The target is the head-tail connector protein of Enterococcus casseliflavus, or possibly one domain of it. Its binding site combines helical surface with neighboring loops, and an 87-residue minibinder meets it mainly through two helices.

Target sequence: MDLNEIKNYLRVDHSFDDTLLTTLKKVAEEYVYSAIELKNVQDSRFDLAVLLLIGHFYSNRSATTGENISSLPLGVTSLIHQLRGLGSDT

Starting binder: SNSMKSELVVSIIMNIIKHVEKLKMSKEHKRRIFDALIELIEENDIKFSKKEREELVKFLEEEMKKSDEETKEFYRKLIDFVEEYSN

All structures and binding effects described here are predicted by computation, not measured in a laboratory. Mutations always refer to the binder, and each candidate is built on, and compared with, the best design so far.

Problem: What does M4F+M14Q, in the first helix, do to the starting design?

Solution: It is predicted to be neutral and is not kept. Binder Phe4 rests against target Arg61, which methionine only grazed, while Gln14 gives up methionine's contact with target Thr64. Gain and loss may cancel.

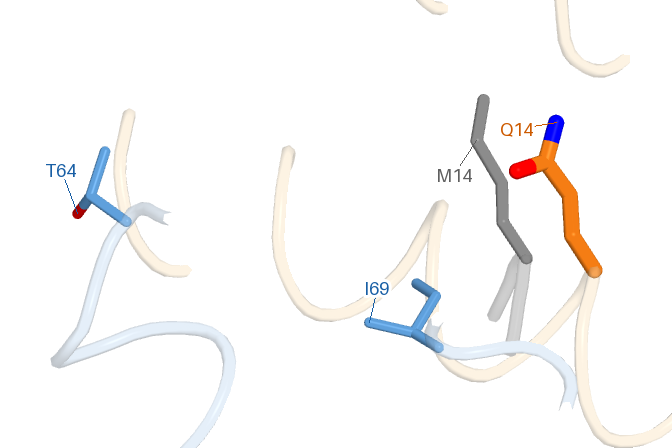
M14Q near target Thr64 and Ile69, with the old side chain gray, the new one orange and target residues blue. In every panel, a dashed line is a polar contact in that particular model; the text follows the consensus of the predictions, so the two can differ.

Problem: How does V9M+S11Q+E39I+N44Q, spread over both helices, fare?

Solution: The modelled interface deteriorates severely, and the candidate is dropped. With no reliable placement, its new contacts are unknown. Binder Ser11 had hydrogen-bonded to target Arg61's backbone, Glu39 had a salt bridge to target Lys26, and Asn44 had hydrogen bonds to target Leu20 and Thr23. Isoleucine cannot form that bridge, and longer side chains may misplace the bonds.

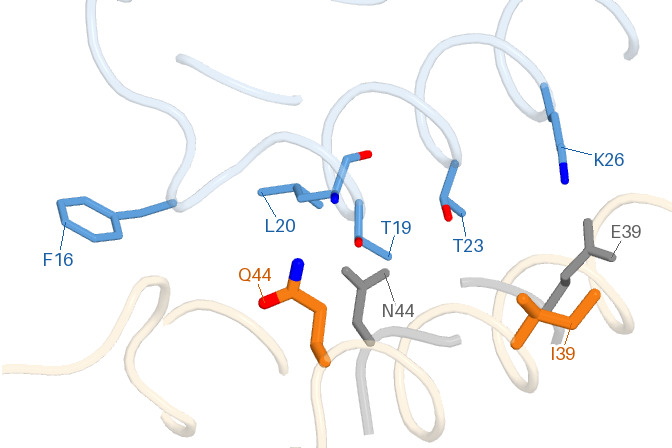
N44Q and E39I with target Thr19, Leu20, Thr23 and Lys26.

Problem: What follows from M25E+R32Y+E39R+L40Y, in the second helix and the loop before it?

Solution: The set is predicted to be strongly deleterious and is discarded. No dependable binding arrangement emerges. Plausibly, binder Arg39 repels target Lys26, charged Glu25 suits target Tyr31 less than methionine does, or Tyr40 crowds target Thr23.

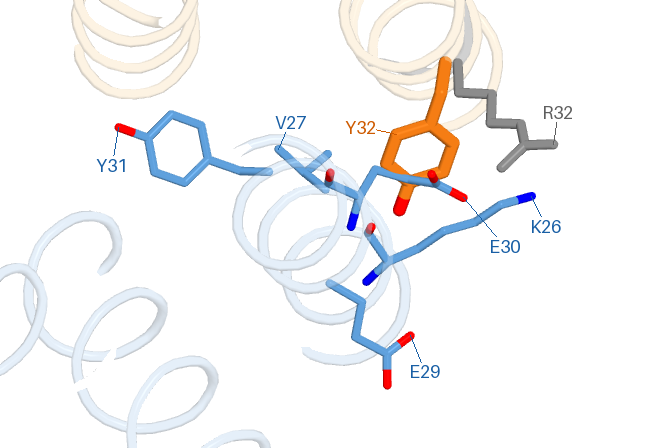
R32Y, laid onto the earlier design's pose, near target Val27, Glu30 and Tyr31.

Problem: Does K18R+H19R+K22I, late in the first helix, make a difference?

Solution: The modelled interface holds level, so the starting design stays. Binder Arg19 keeps histidine's contacts with target Tyr31, Ser71 and Leu72 and adds a hydrogen bond to target Ser70's backbone. Binder Arg18, however, loses lysine's contact with target Ile69.

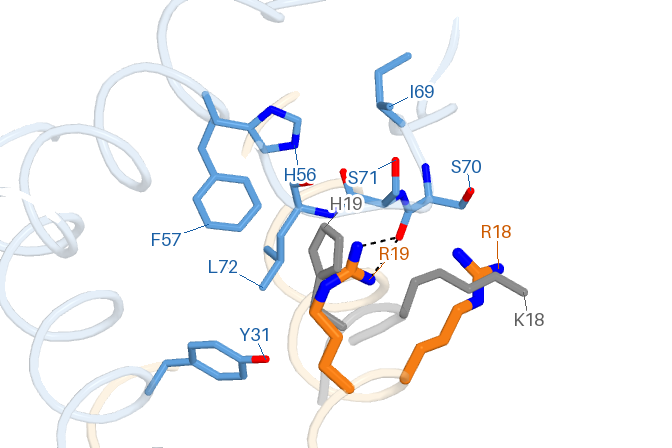
H19R and K18R with target Tyr31, Ile69, Ser70, Ser71 and Leu72.

Problem: What about N15D+I33R+A36L, involving both helices?

Solution: This candidate is predicted to be neutral and is set aside. Binder Asp15 trades contact with target Phe57 for a hydrogen bond to target His56. Binder Leu36 extends alanine's contact with target Val27 to Lys26 and Glu30, but Arg33 only brushes target Glu30, where isoleucine sat firmly.

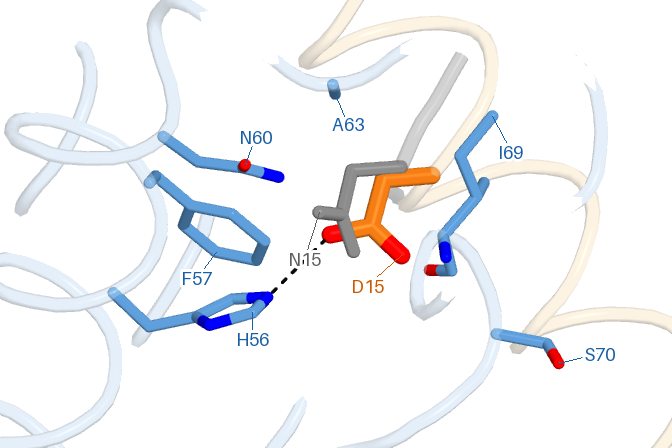
N15D with target His56, Phe57 and Ile69.

Problem: How does the design respond to V10A+K18V in the first helix?

Solution: The modelled interface improves, and both mutations are carried forward. Binder Val18 touches target Ile69, as lysine did, and position 10 has no lasting contact either way. A nonpolar neighbor may suit Ile69, but the contacts do not clearly explain the gain.

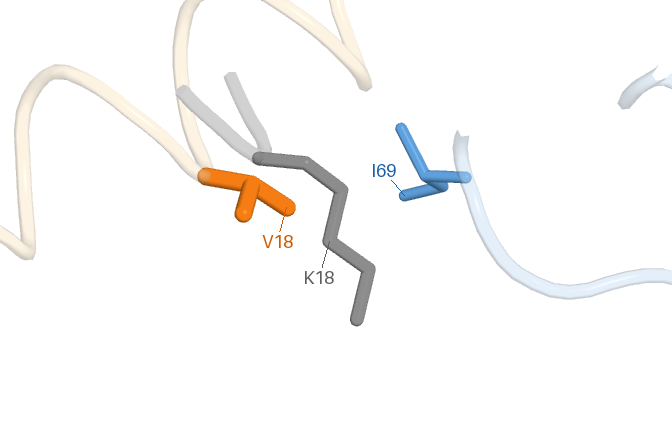
K18V beside target Ile69.

Problem: What happens with L8M+I12V+L23E, along the first helix?

Solution: The trio is predicted to be beneficial and joins the best design so far. Where leucine touched target Tyr58, flexible binder Met8 also reaches target Leu20 and Phe57. The smaller Val12 still meets target Leu24 and Phe57. Binder Glu23 exchanges leucine's contacts with target Tyr31 and Ala35 for a salt bridge to target Arg84. Broader nonpolar packing and charge pairing may both contribute.

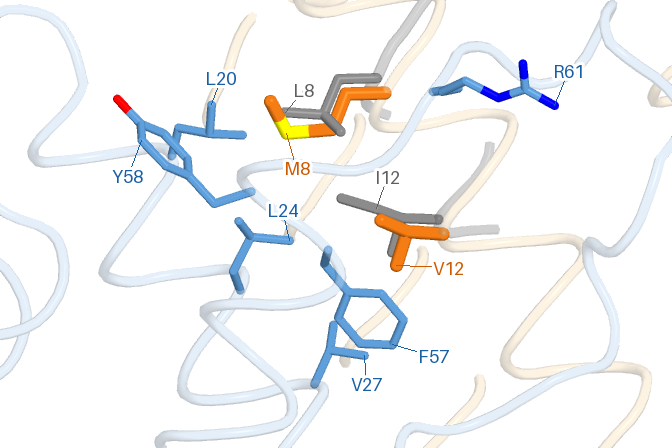
L8M and I12V with target Leu20, Leu24, Phe57 and Tyr58.

Problem: Where does M8N+A10F+I16L+E23K, in the same helix, lead?

Solution: The modelled interface deteriorates sharply, and none of it is kept. Polar binder Asn8 leaves the hydrophobic patch for target Arg61, Leu16 loses target Tyr31, and Lys23 cannot pair with positively charged target Arg84. These losses probably outweigh binder Phe10's new contact with target Thr65.

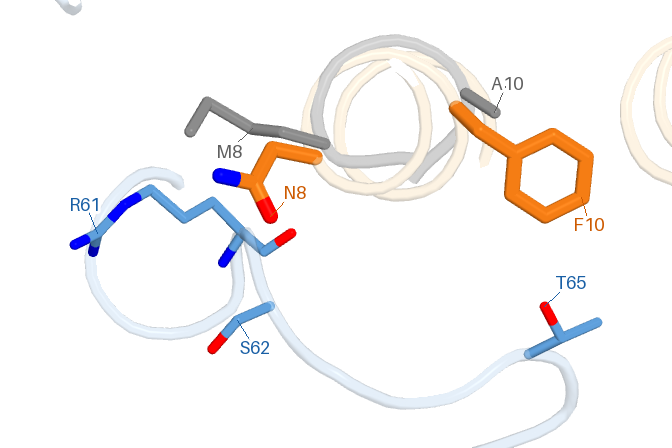
M8N and A10F, with the old binder laid onto the new pose, near target Arg61, Ser62 and Thr65.

Problem: What is the effect of E7D+N15D+K22N+L40I across the two helices?

Solution: It is predicted to be deleterious, so the best design so far stands. Shorter binder Asp7 loosens from target Ser62. Binder Asp15 loses target Phe57 and the hydrogen bond to target Ile69's backbone, for which aspartate lacks a donor. Binder Ile40 no longer reaches target Leu24. N15D also appeared in a neutral candidate, so it cannot simply take the blame.

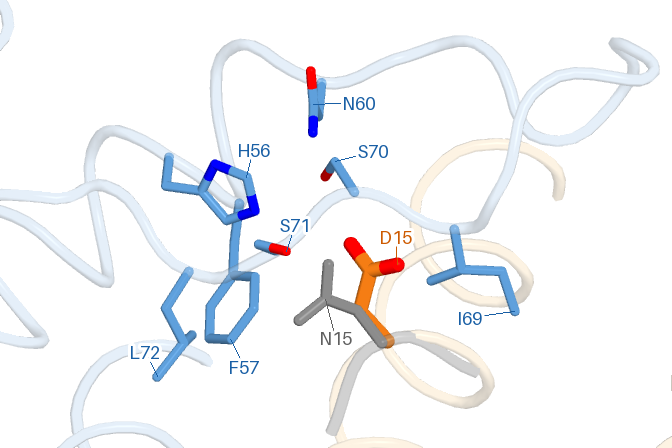
N15D with target Phe57, Ile69 and Ser70.

Problem: How does M14L+V18P, midway along the first helix, compare?

Solution: The modelled interface is about as good as before, and the pair is not adopted. Binder position 14 shifts from target Ile69 to Thr64, and position 18 from target Ser70 to Ile69. Proline often disturbs helices but appears tolerated here.

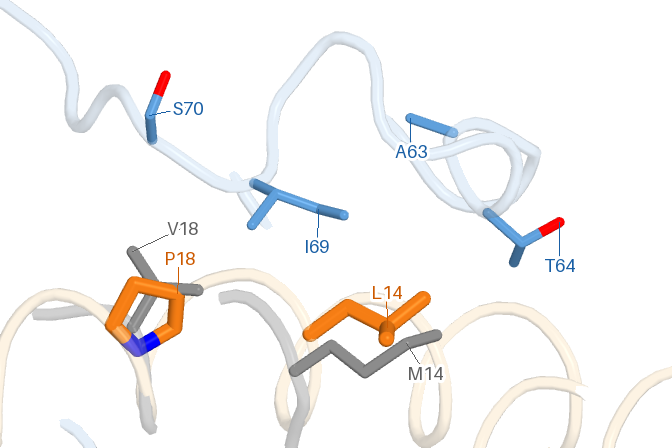
M14L and V18P with target Thr64, Ile69 and Ser70.

Problem: What comes of S11N+N15T+H19G+K24G, in the first helix and the following loop?

Solution: The modelled interface improves, and all four mutations are kept. Binder Thr15 gives up asparagine's contacts with target Ile69 but lies against target Phe57, Ser71 and Leu72. Binder Gly19 vacates histidine's place beside the latter two, and Val20 now meets target Tyr31. Smaller side chains may let the helix settle closer, with threonine's methyl group suiting the nonpolar surface. Binder Asn11 and Gly24 make little or no contact.

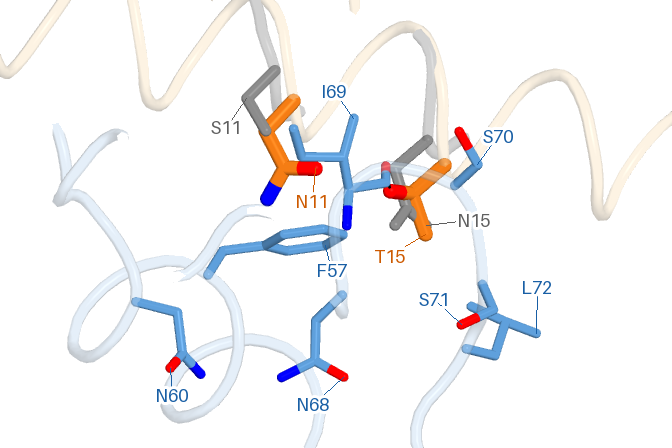
N15T and S11N with target Phe57, Asn60, Ser71 and Leu72.

Problem: Does E7R+N11I+M14R+R32F, on both helices, shift the prediction?

Solution: Overall it is predicted to be neutral and is left behind. Binder Ile11 gains firmer contact with target Phe57, perhaps offsetting several losses. Binder Arg7 drops the hydrogen bond to target Ala63's backbone, Arg14 leaves target Ile69, and Phe32 forfeits the salt bridge to target Glu30.

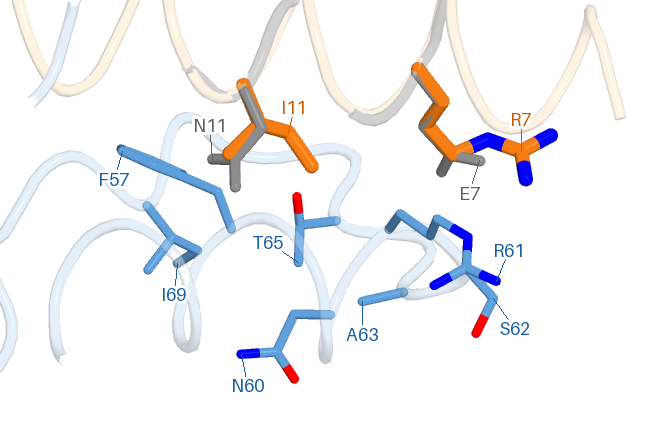
N11I and E7R with target Phe57, Arg61 and Ala63.

Problem: And M4T+R32A, one mutation in each helix?

Solution: The modelled interface is essentially unchanged, so the best design so far remains. Binder Thr4 touches target Arg61 as methionine did. Binder Ala32 cannot form the salt bridge to target Glu30, which again looks dispensable, perhaps because water competes for such charges.

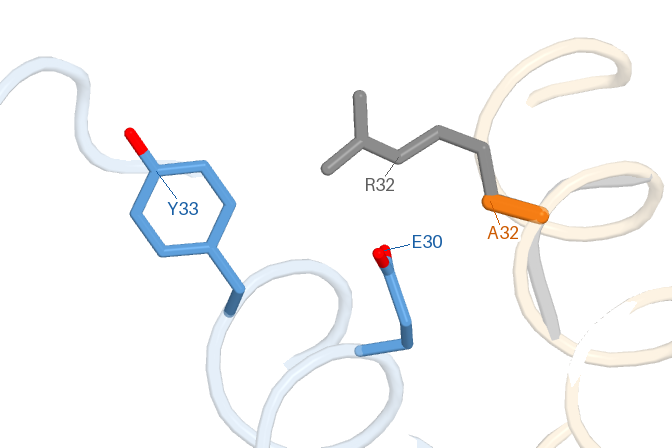
R32A near target Glu30 and Tyr33.

Problem: What does N11Q+E23F+L37F+N44S, again on both helices, bring?

Solution: It is predicted to be highly deleterious and is rejected. Binder Phe23 lies against target Tyr31, Ala35, Ile80 and Arg84 but has no charge for the salt bridge. Short binder Ser44 loses asparagine's hydrogen bonds to target Leu20 and Thr23. Binder Phe37 still touches target Val27, although Ile16 no longer does. The missing polar anchors are plausible causes, but neither is tested alone.

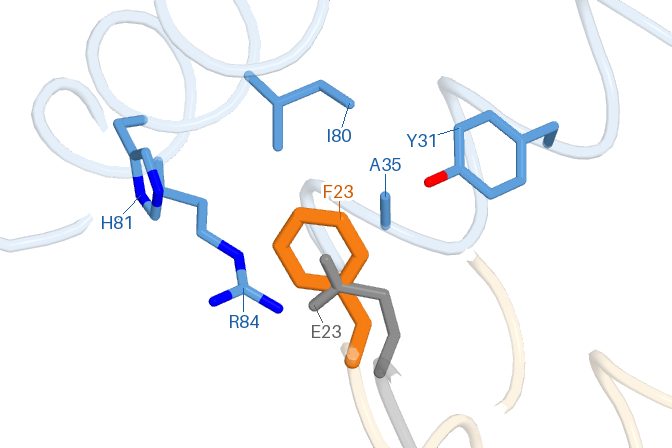
E23F with target Tyr31, Ala35, Ile80 and Arg84.

Problem: How does M4E+V18P+H29K, with two mutations in the first helix and one in the second, turn out?

Solution: The modelled interface deteriorates, and the candidate is dropped. Binder Glu4 adds a salt bridge to target Arg61, and Lys29 adds one to target Glu37, while binder Glu7 loses its packing on target Ala63. The contacts offer little explanation. Proline might strain the helix now that glycine follows it, though that is conjecture.

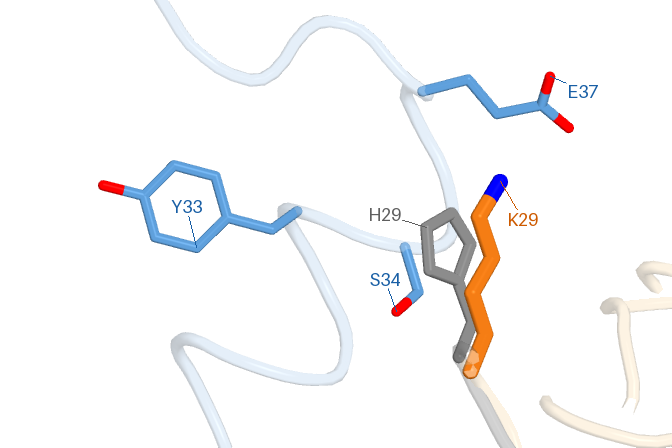
H29K with target Ser34 and Glu37.

Problem: What results from E23W+E39Y, one in each helix?

Solution: The pair is predicted to be deleterious and is not retained. Binder Trp23 spreads over target Tyr31, Ala35, Leu72 and Ile80 and hydrogen-bonds to target Ser34 and Tyr31's backbone, but loses the bridge to target Arg84. Binder Tyr39 makes no lasting contact, where glutamate had grazed target Thr23 and Lys26. Added bulk apparently does not make up for removing the two acids.

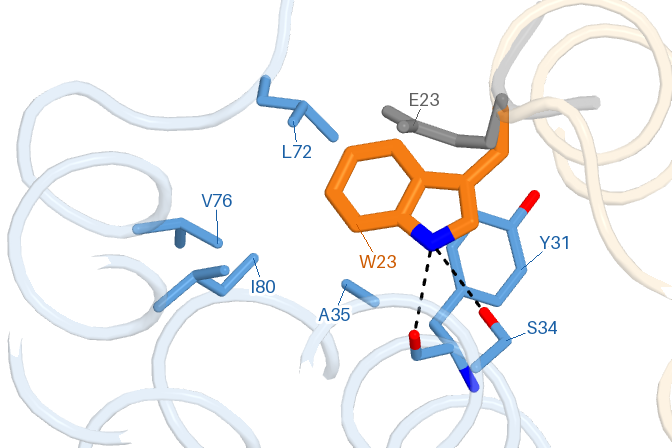
E23W, with the old binder laid onto the new pose, among target Tyr31, Ser34, Ala35, Leu72 and Ile80.

The best design overall carries L8M+V10A+S11N+I12V+N15T+K18V+H19G+L23E+K24G. Its interface is confidently modelled and predicted to be far better than the starting one.

Final binder: SNSMKSEMVANVIMTIIVGVEKEGMSKEHKRRIFDALIELIEENDIKFSKKEREELVKFLEEEMKKSDEETKEFYRKLIDFVEEYSN

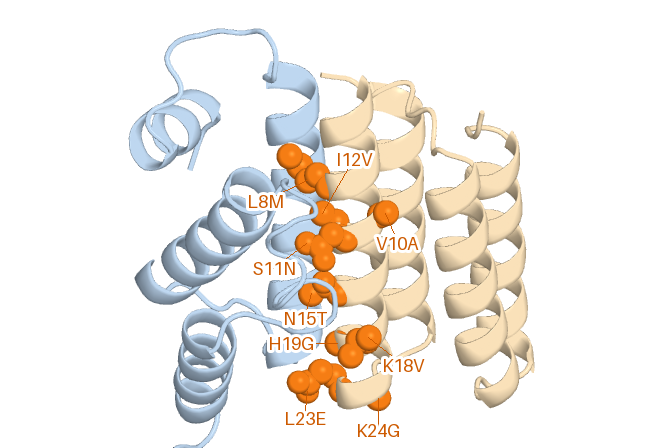
The final complex, with the target pale blue, the binder pale orange and side chains that differ from the start as orange spheres.

The predictions favor nonpolar coverage of target Leu20, Leu24, Val27, Tyr31 and Phe57, supplied by binder Met8, Val12, Ile16, Val20, Met25, Ile33, Leu37 and Leu40. Near target Ser71 and Leu72, they favor compact binder Thr15 together with Gly19. They also favor two polar anchors: binder Glu23 facing target Arg84, and binder Asn44 hydrogen-bonding to target Thr23 and Leu20's backbone. Binder positions 4, 14 and 32 appear more forgiving.

The predictions argue against a polar residue at binder position 8, a positive or aromatic one at 23, and replacing Glu39, Leu40 or Asn44. Because mutations always come in groups, these preferences are inferences, and extra salt bridges or broader contact alone do not guarantee better predicted binding.